# A minibinder against a TlpA family reductase, change by change

We start with a 79-residue minibinder that lays two of its helices against our target, a TlpA family protein disulfide reductase from Crocinitomicaceae. Every structure here is modelled, and each effect on binding comes from a computed assessment of the interface rather than from an experiment.

The target: MRAINFTLLNQEGEMVALSDYKGKVVLLDFWASWCGPCRKENPNLVEAYNKYHKSKFKNGKGFEVLSVSLDKNEKAWIKAIEKDQLEWDGHVWDKKGQIARKYGVRSIPHGFLIDGEGNIVAQGNDIRGIGLHIEIEKMLE

The starting design: DPKLEYALYQIREFLELQIDDQKKAEEFYQIMKKELPGATKEEMKELARELAKELGPEYEEDFEQFFDMLDWLFWVLNQ

Predicted complex (target, then binder):
């Protein structure tokens, strides 16, 4: 199944598109600062990012996280990024929830693992906790 | 009802995240759990406001997050 392209603004007001990540394995993560279970999963995303960021994959080179926030409060969003130490570049704001709706996201946390060709290879329960690492490992060269 | 269970899970996790006193967090959760079935979004927001006042002024920023959470949850419940 092919990932739907989109463009959203990051915290600096710059445009970031999912297609900017072509050629890389991407975890597309829908979350919000008020979402307790999202906050509990964030350390696992940090661990995965640090471990796999420079890895080589069958269908991609490099691993990135693209975090899509459903927050309505910009300060809360940015504060949570800092507090949870989400130290990757890909932070975008789906203030109106438009992209979440296009992806059929009806509950959060919800993630999509996307290969370098733009295909969704895993999502939902399979990519939380240790399941995230298992699915990324399957994609390694 | 899976949607109601999802909403209650999010409420519990939010309260545990924001409130240092875990006995108080559980107390608030049980109040909200009791009231959520059949409540309107506005009724739950007013309840959240009353509970936040009991916590004190240091929770004012968390108050807006509480409303943001409730907006999302009622959207889910109405799907």
């Amino acid at each position: 199944m092919r990932a739907i392209n989109f463009t959203l603004l990051n915290q600096e007001g710059e445009m970031v598109a999912l297609s900017d990540y072509k050629g890389k394995v991407v975890l597309l993560d829908f979350w919000a600062s008020w979402c307790g279970p999202c906050r509990k999963e964030n350390p696992n995303l940090v661990e995965a990012y640090n471990k796999y960021h420079k890895s080589k994959f069958k269908n991609g080179k490099g691993f990135e996280v693209l975090s899509v926030s459903l927050d309505k409060n910009e300060k809360a969003w940015i504060k949570a990024i800092e507090k949870d130490q989400l130290e990757w570049d890909g932070h975008v704001w789906d203030k109106k929830g438009q992209i979440a709706r296009k992806y059929g996201v009806r509950s959060i946390p919800h993630g999509f693992l996307i290969d370098g060709e733009g295909n969704i290879v895993a999502q939902g329960n399979d990519i939380r906790g240790i399941g995230l690492h298992i699915e990324i490992e399957k994609m390694l060269e | 009802d899976p949607k109601l269970e999802y909403a209650l899970y999010q409420i519990r996790e939010f309260l545990e995240l924001q409130i240092d006193d875990q006995k108080k967090a559980e107390e608030f959760y049980q109040i909200m759990k009791k009231e959520l079935p059949g409540a309107t979004k506005e009724e739950m927001k007013e309840l959240a406001r009353e509970l936040a006042k009991e916590l004190g002024p240091e929770y004012e920023e968390d108050f807006e997050q509480f409303f943001d959470m409730l907006d999302w949850l009622f959207w889910v419940l109405n799907q």

On binder helix 1, Tyr6 and Gln10 hydrogen-bond to the backbone of target Ile108, while binder Tyr9, Gln10 and Glu13 gather around target Pro37. Glu13 also forms a salt bridge with target Lys40. The target's Trp34 meets both helices, through binder Phe14 on helix 1 and Met69 and Trp72 on helix 4. Helix 4 also supplies polar contacts, including salt bridges from Glu61 to target Lys79 and from Asp71 to target Lys72.

Each round modifies the best design so far, which we will call the incumbent.

## 1. p.Met69Glu/p.Trp72Val

We begin with p.Met69Glu/p.Trp72Val, and it ranks far worse. In the incumbent, both helix 4 residues lie against target Trp34, and Trp72 also reaches target Leu70 and Ser107. The variant cannot be placed reliably on the target. A charge beside an aromatic ring and a much smaller hydrophobic side chain could each be costly, but we cannot separate them. We keep the starting design.

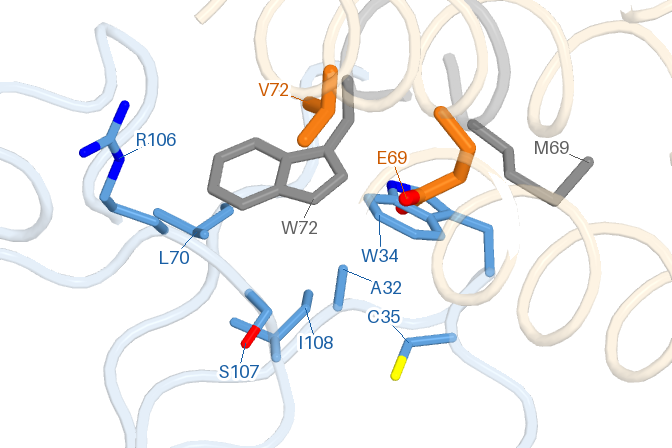
The p.Met69Glu/p.Trp72Val variant is laid onto the earlier design's pose, with old side chains gray, new ones orange, and target residues, including Trp34, Leu70 and Ser107, blue. Each close-up shows one of several predicted models, with close polar atoms joined by dashes; the description keeps to bonds found in a majority of the models.

## 2. p.Tyr6Trp/p.Glu64Gly

With p.Tyr6Trp/p.Glu64Gly, predicted affinity decreases sharply. Binder Tyr6 normally rests on target Ser107 and bonds to the Ile108 backbone, while binder Glu64 hydrogen-bonds to target Asn73. No dependable binding arrangement emerges for the variant. Tryptophan is bulkier than tyrosine and lacks its hydroxyl, and glycine tends to destabilize helices, so either change may be responsible. Neither is kept.

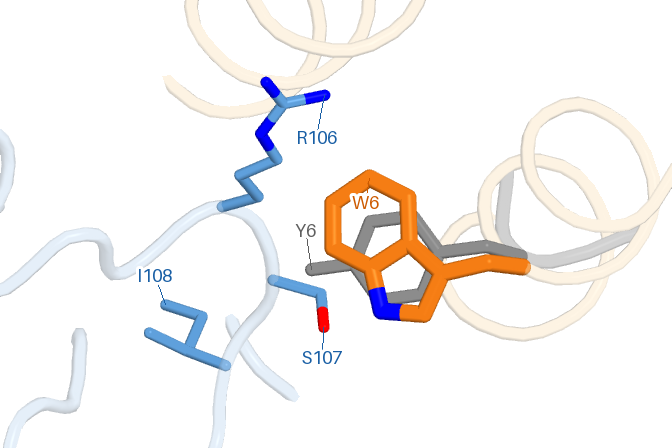
The p.Tyr6Trp change is shown beside target Arg106, Ser107 and Ile108.

## 3. p.Asp62Glu

Next comes p.Asp62Glu, which ranks about the same. This position is on binder helix 4, but neither residue makes lasting contact with the target. Lengthening the side chain while preserving its charge probably alters little that the target encounters. The incumbent stays.

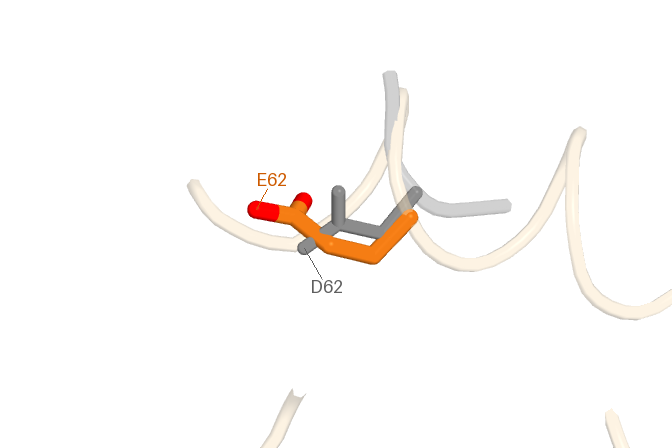
The p.Asp62Glu change has no target residue close enough to draw.

## 4. p.Lys23Glu

The charge reversal p.Lys23Glu leaves predicted affinity essentially unchanged. Here on binder helix 2, neither lysine nor glutamate engages the target consistently. Elsewhere, binder Glu13 gains packing against target Lys40, and binder Trp72 against target Ile108. Those additions bring no evident benefit, and the change is dropped.

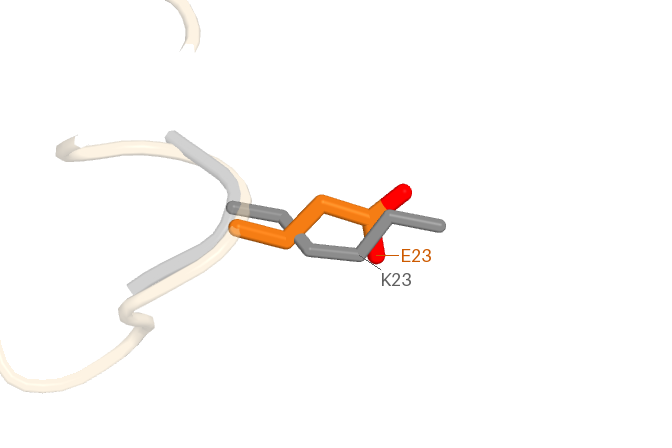
The p.Lys23Glu change appears with no target residue nearby.

## 5. p.Tyr9Arg

Now take p.Tyr9Arg: the design ranks worse. Tyr9, on binder helix 1, leans against target Pro37, and aromatic rings often make good partners for proline. Arginine replaces that flat surface with a flexible, charged chain. Losing the ring is a plausible explanation, although the variant's placement is too uncertain to tell us what arginine does. Tyr9 remains.

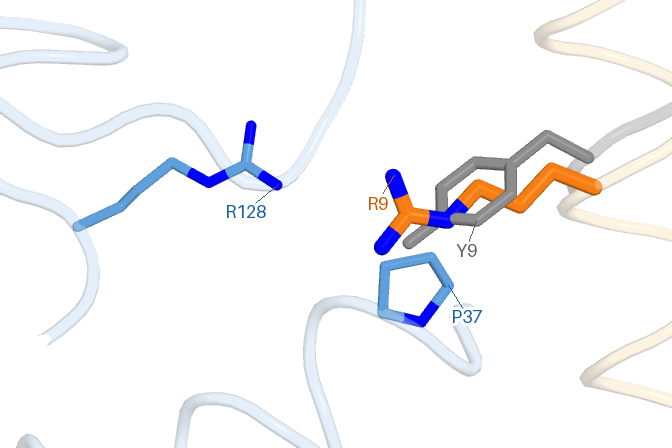
The p.Tyr9Arg change is shown with target Pro37 and Arg128.

## 6. p.Gln65Met

With p.Gln65Met, predicted affinity increases. On binder helix 4, glutamine hydrogen-bonds to target Ser33 and touches target Ala76. Methionine gives up the bond but fits against the target's Ser33, Trp34 and Ala76. The likely lesson is that nonpolar contact around Trp34 is worth more here than a hydrogen bond for which water can compete. This design becomes the incumbent.

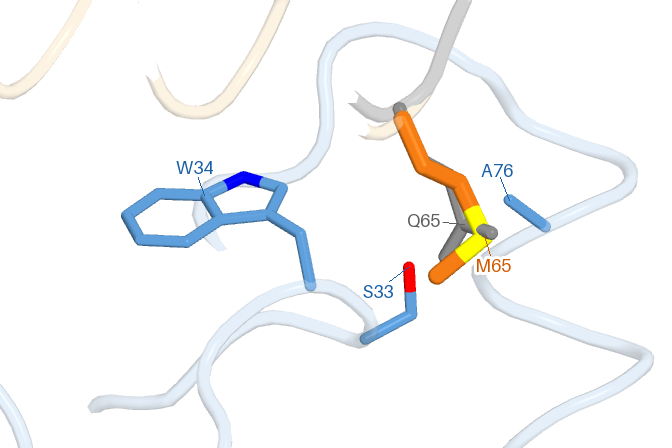
The p.Gln65Met change sits among target Ser33, Trp34 and Ala76.

## 7. p.Phe14Ile/p.Glu64Asn

The pair p.Phe14Ile/p.Glu64Asn ranks much worse. Beforehand, binder Phe14 meets target Trp34 and binder Glu64 bonds to target Asn73; afterward, we have no trustworthy picture of the complex. Isoleucine is hydrophobic, but its branched shape may be a poor substitute for a ring. Asparagine is shorter than glutamate and less comfortable in a helix. Either could matter, and we discard both.

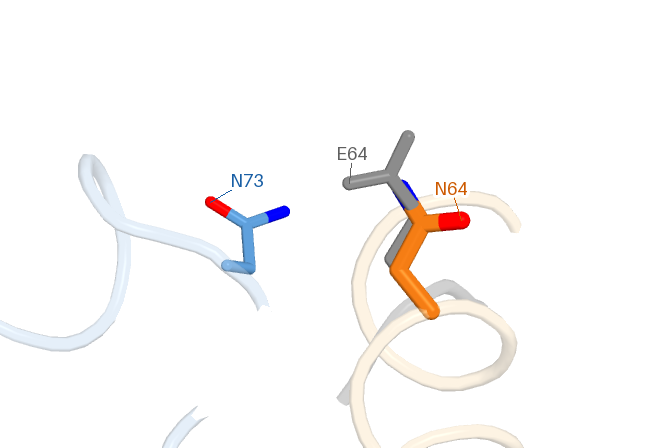
The p.Glu64Asn change is shown beside target Asn73.

## 8. p.Leu17Tyr/p.Phe67Leu

For p.Leu17Tyr/p.Phe67Leu, the ranking hardly moves. Leu17, on binder helix 1, only grazes target Ser33, Gly36 and Arg39, whereas tyrosine settles against Arg39. Position 67 on binder helix 4 holds no persistent target contact in either form, and binder Glu64 loses its bond to target Asn73. Gains and losses may cancel, or all may be small. The incumbent holds.

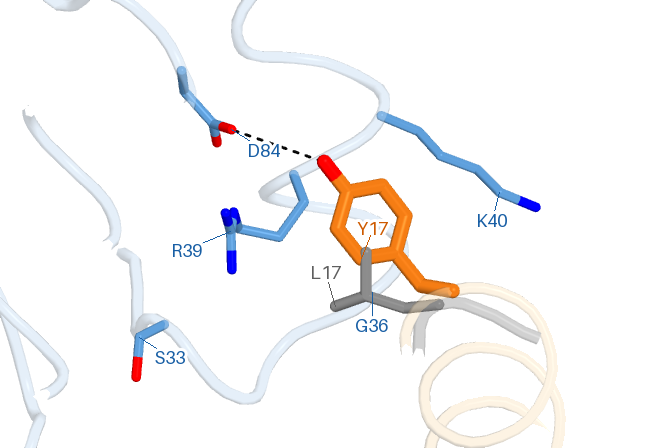
The p.Leu17Tyr change appears with target Ser33, Gly36, Arg39, Lys40 and Asp84.

## 9. p.Gln18Phe/p.Ile31Lys

We turn to p.Gln18Phe/p.Ile31Lys, which ranks better. Gln18, on binder helix 1, has no regular partner on the target, while phenylalanine brushes target Ser33 and Arg39. Position 31, on binder helix 2, stays out of the interface. Such light contacts do not fully explain the gain, and neither change can take sole credit.

Notice that binder Glu64 again loses its bond to target Asn73. That bond appears dispensable, which shifts suspicion in rounds 2 and 7 toward the loss of binder Tyr6 and Phe14, without proving it. Phe18 and Lys31 join Met65 in the incumbent.

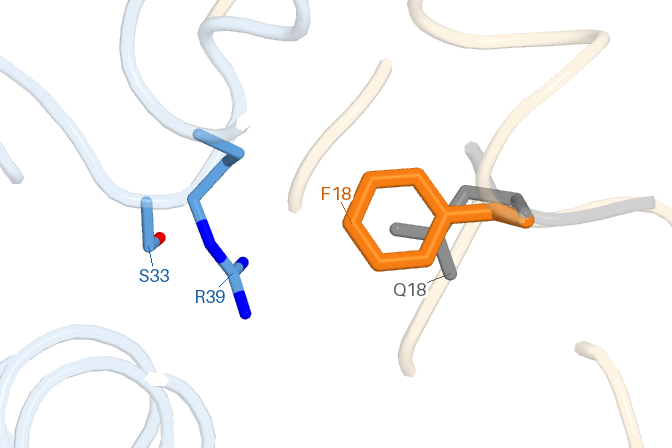
The p.Gln18Phe change is shown near target Ser33 and Arg39.

## 10. p.Phe18His

Back at position 18, p.Phe18His decreases predicted affinity. The binder's light touch on target Ser33 and Arg39 disappears with the smaller, more polar histidine. Because this change comes alone, we learn that position 18 matters, perhaps through nonpolar cover at the edge of the interface. We keep phenylalanine.

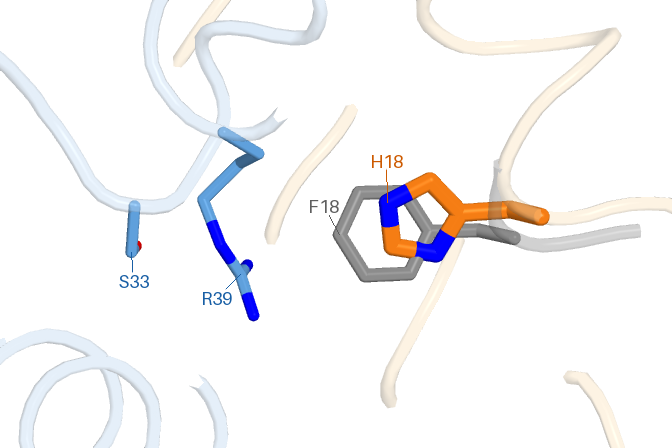
The p.Phe18His change is shown near target Ser33 and Arg39.

## 11. p.Met69Ala

The single change p.Met69Ala ranks far worse. Both methionine and alanine contact target Trp34 from binder helix 4, so the partner is the same. But alanine offers only a methyl group, and probably leaves empty space that methionine fills. Touching a residue is different from covering it well. Met69 stays.

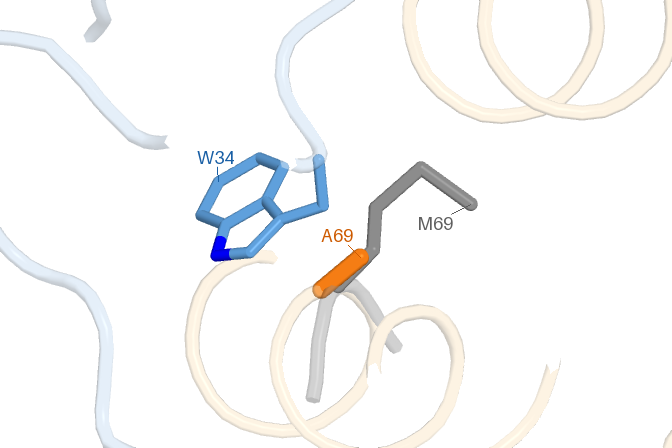
The p.Met69Ala change faces target Trp34.

## 12. p.Met69Trp

Going larger with p.Met69Trp, we see predicted affinity decrease steeply. Binder Met69 lies against target Trp34, whereas the tryptophan variant finds no convincing position on the target. A big, rigid ring may simply not fit. Taken with alanine, this suggests that the site selects for size and shape as well as hydrophobicity. The incumbent is unchanged.

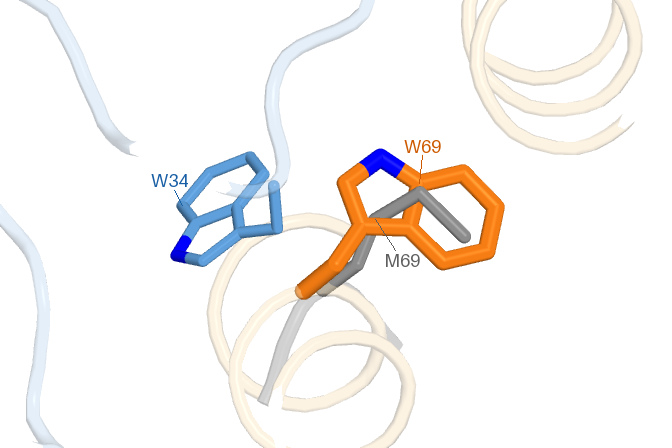
The p.Met69Trp change faces target Trp34.

## 13. p.Asp68Glu/p.Met69Gln

Together, p.Asp68Glu/p.Met69Gln rank far worse. On the incumbent's helix 4, Asp68 skims target Trp34, Lys72 and Asn73, next to the contact between binder Met69 and target Trp34. The variant's contacts cannot be read with confidence. Glutamine is close to methionine in size but has a polar amide, so the outcome fits a need for nonpolar character at 69. The longer acid at 68 may also contribute. Neither goes forward.

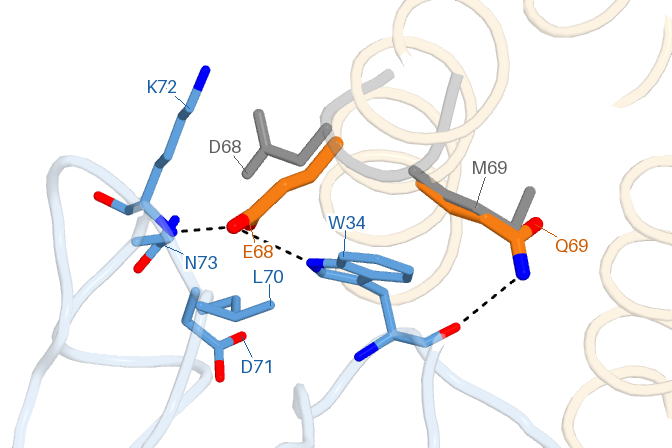
The p.Asp68Glu/p.Met69Gln changes appear with target Trp34, Leu70, Asp71, Lys72 and Asn73.

## 14. p.Glu13Arg

Back on helix 1, p.Glu13Arg brings a large decrease in predicted affinity. Binder Glu13 lies along target Gly36, Pro37 and Lys40, forming a salt bridge with the lysine. Arginine still touches Pro37, but puts a positive charge close to Lys40. Exchanging attraction for repulsion is the likely cause, and glutamate is retained.

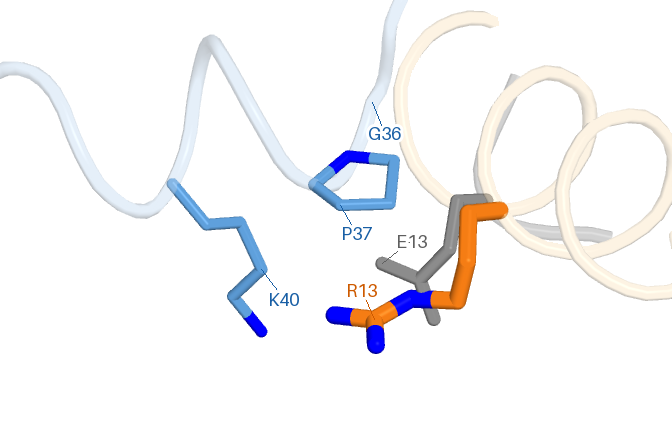
The p.Glu13Arg change is shown with target Gly36, Pro37 and Lys40.

## 15. p.Leu17Tyr

Now p.Leu17Tyr comes alone, and it ranks better. In this incumbent, binder Leu17 already rests against target Arg39; tyrosine extends the contact to target Lys40. Its broad ring plausibly suits the long carbon stems of those side chains.

Why does this differ from round 8? The binder now keeps Phe67 and carries Phe18 and Lys31, and we cannot tell which difference matters. A neutral pair can still contain a change worth retesting. Tyr17 enters the incumbent.

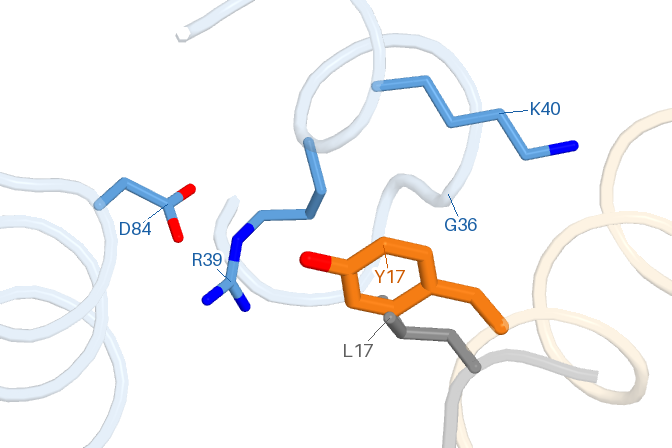
The p.Leu17Tyr change appears with target Gly36, Arg39, Lys40 and Asp84.

## 16. p.Met69Ala

Repeated in this background, p.Met69Ala greatly decreases predicted affinity. As before, the binder's alanine still contacts target Trp34, with much less side chain to offer. The added contact on helix 1 apparently cannot compensate, so methionine keeps its place.

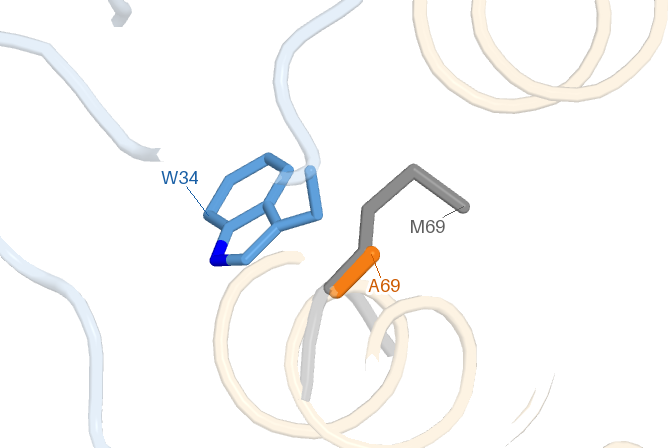
The p.Met69Ala change is shown beside target Trp34.

## 17. p.Asp20Glu

With p.Asp20Glu, the design ranks about level with the incumbent. This binder loop position makes no sustained target contact with either acid. Nearby, binder Glu16 gains a salt bridge to target Lys40, which may add little because that lysine already has binder Glu13 as a partner. The change is not kept.

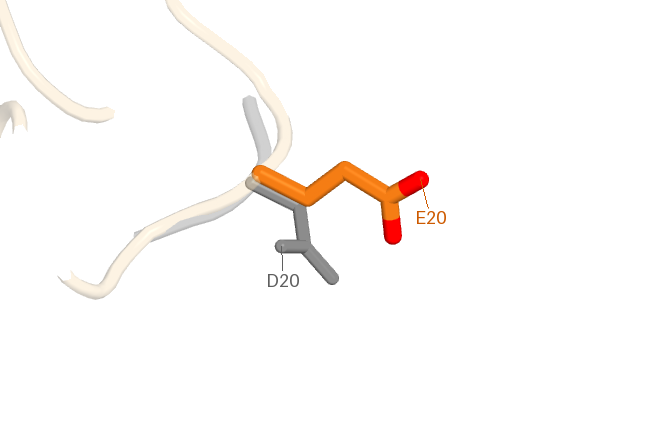
The p.Asp20Glu change is shown with no target residue near enough to be drawn.

## The final design

The best design overall comes from round 15. It carries p.Leu17Tyr/p.Gln18Phe/p.Ile31Lys/p.Gln65Met, ranks far better than the start, and has a confidently predicted interface.

Its sequence: DPKLEYALYQIREFLEYFIDDQKKAEEFYQKMKKELPGATKEEMKELARELAKELGPEYEEDFEMFFDMLDWLFWVLNQ

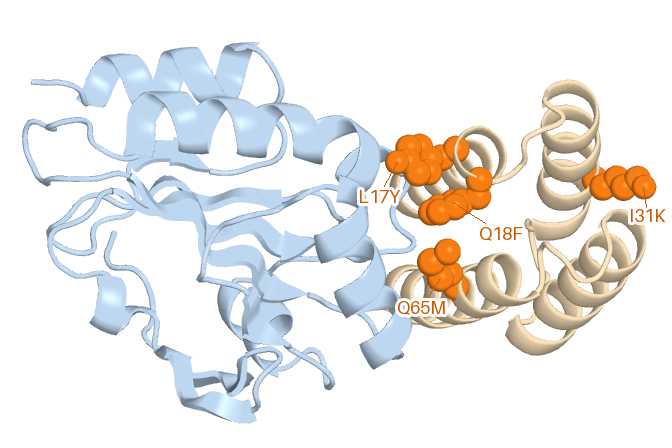
The whole final complex shows the target in pale blue, the binder in pale orange, and side chains that differ from the start as orange spheres.

## What this target wants from a binder

The predictions favor a closely fitted nonpolar surface around target Trp34, made by binder Phe14, Met65, Met69 and Trp72. The methionines have the most direct support: methionine outranks glutamine at 65, and both alanine and tryptophan at 69. Aromatic rings at 14 and 72 look valuable too, although they are only altered in paired changes.

Along binder helix 1, the predictions favor tyrosine at 9 against target Pro37, an acid at 13 facing target Lys40, tyrosine at 17 across target Arg39 and Lys40, and phenylalanine over histidine at 18.

Other contacts persist without an isolated test. Binder Tyr6 and Gln10 bond to the backbone of target Ile108, binder Glu61 pairs with target Lys75 and Lys79, binder Asp71 pairs with target Lys72, and binder Trp75 rests against target Arg101.

For predicted affinity, the things to avoid in the binder are arginine at 9 or 13 and a much smaller, much bulkier or, probably, polar residue at 69. Swapping charged residues that do not engage the target makes little difference. What the predictions favor overall is snug hydrophobic contact at the target's tryptophan, aromatic rings beside it, and acids facing its lysines.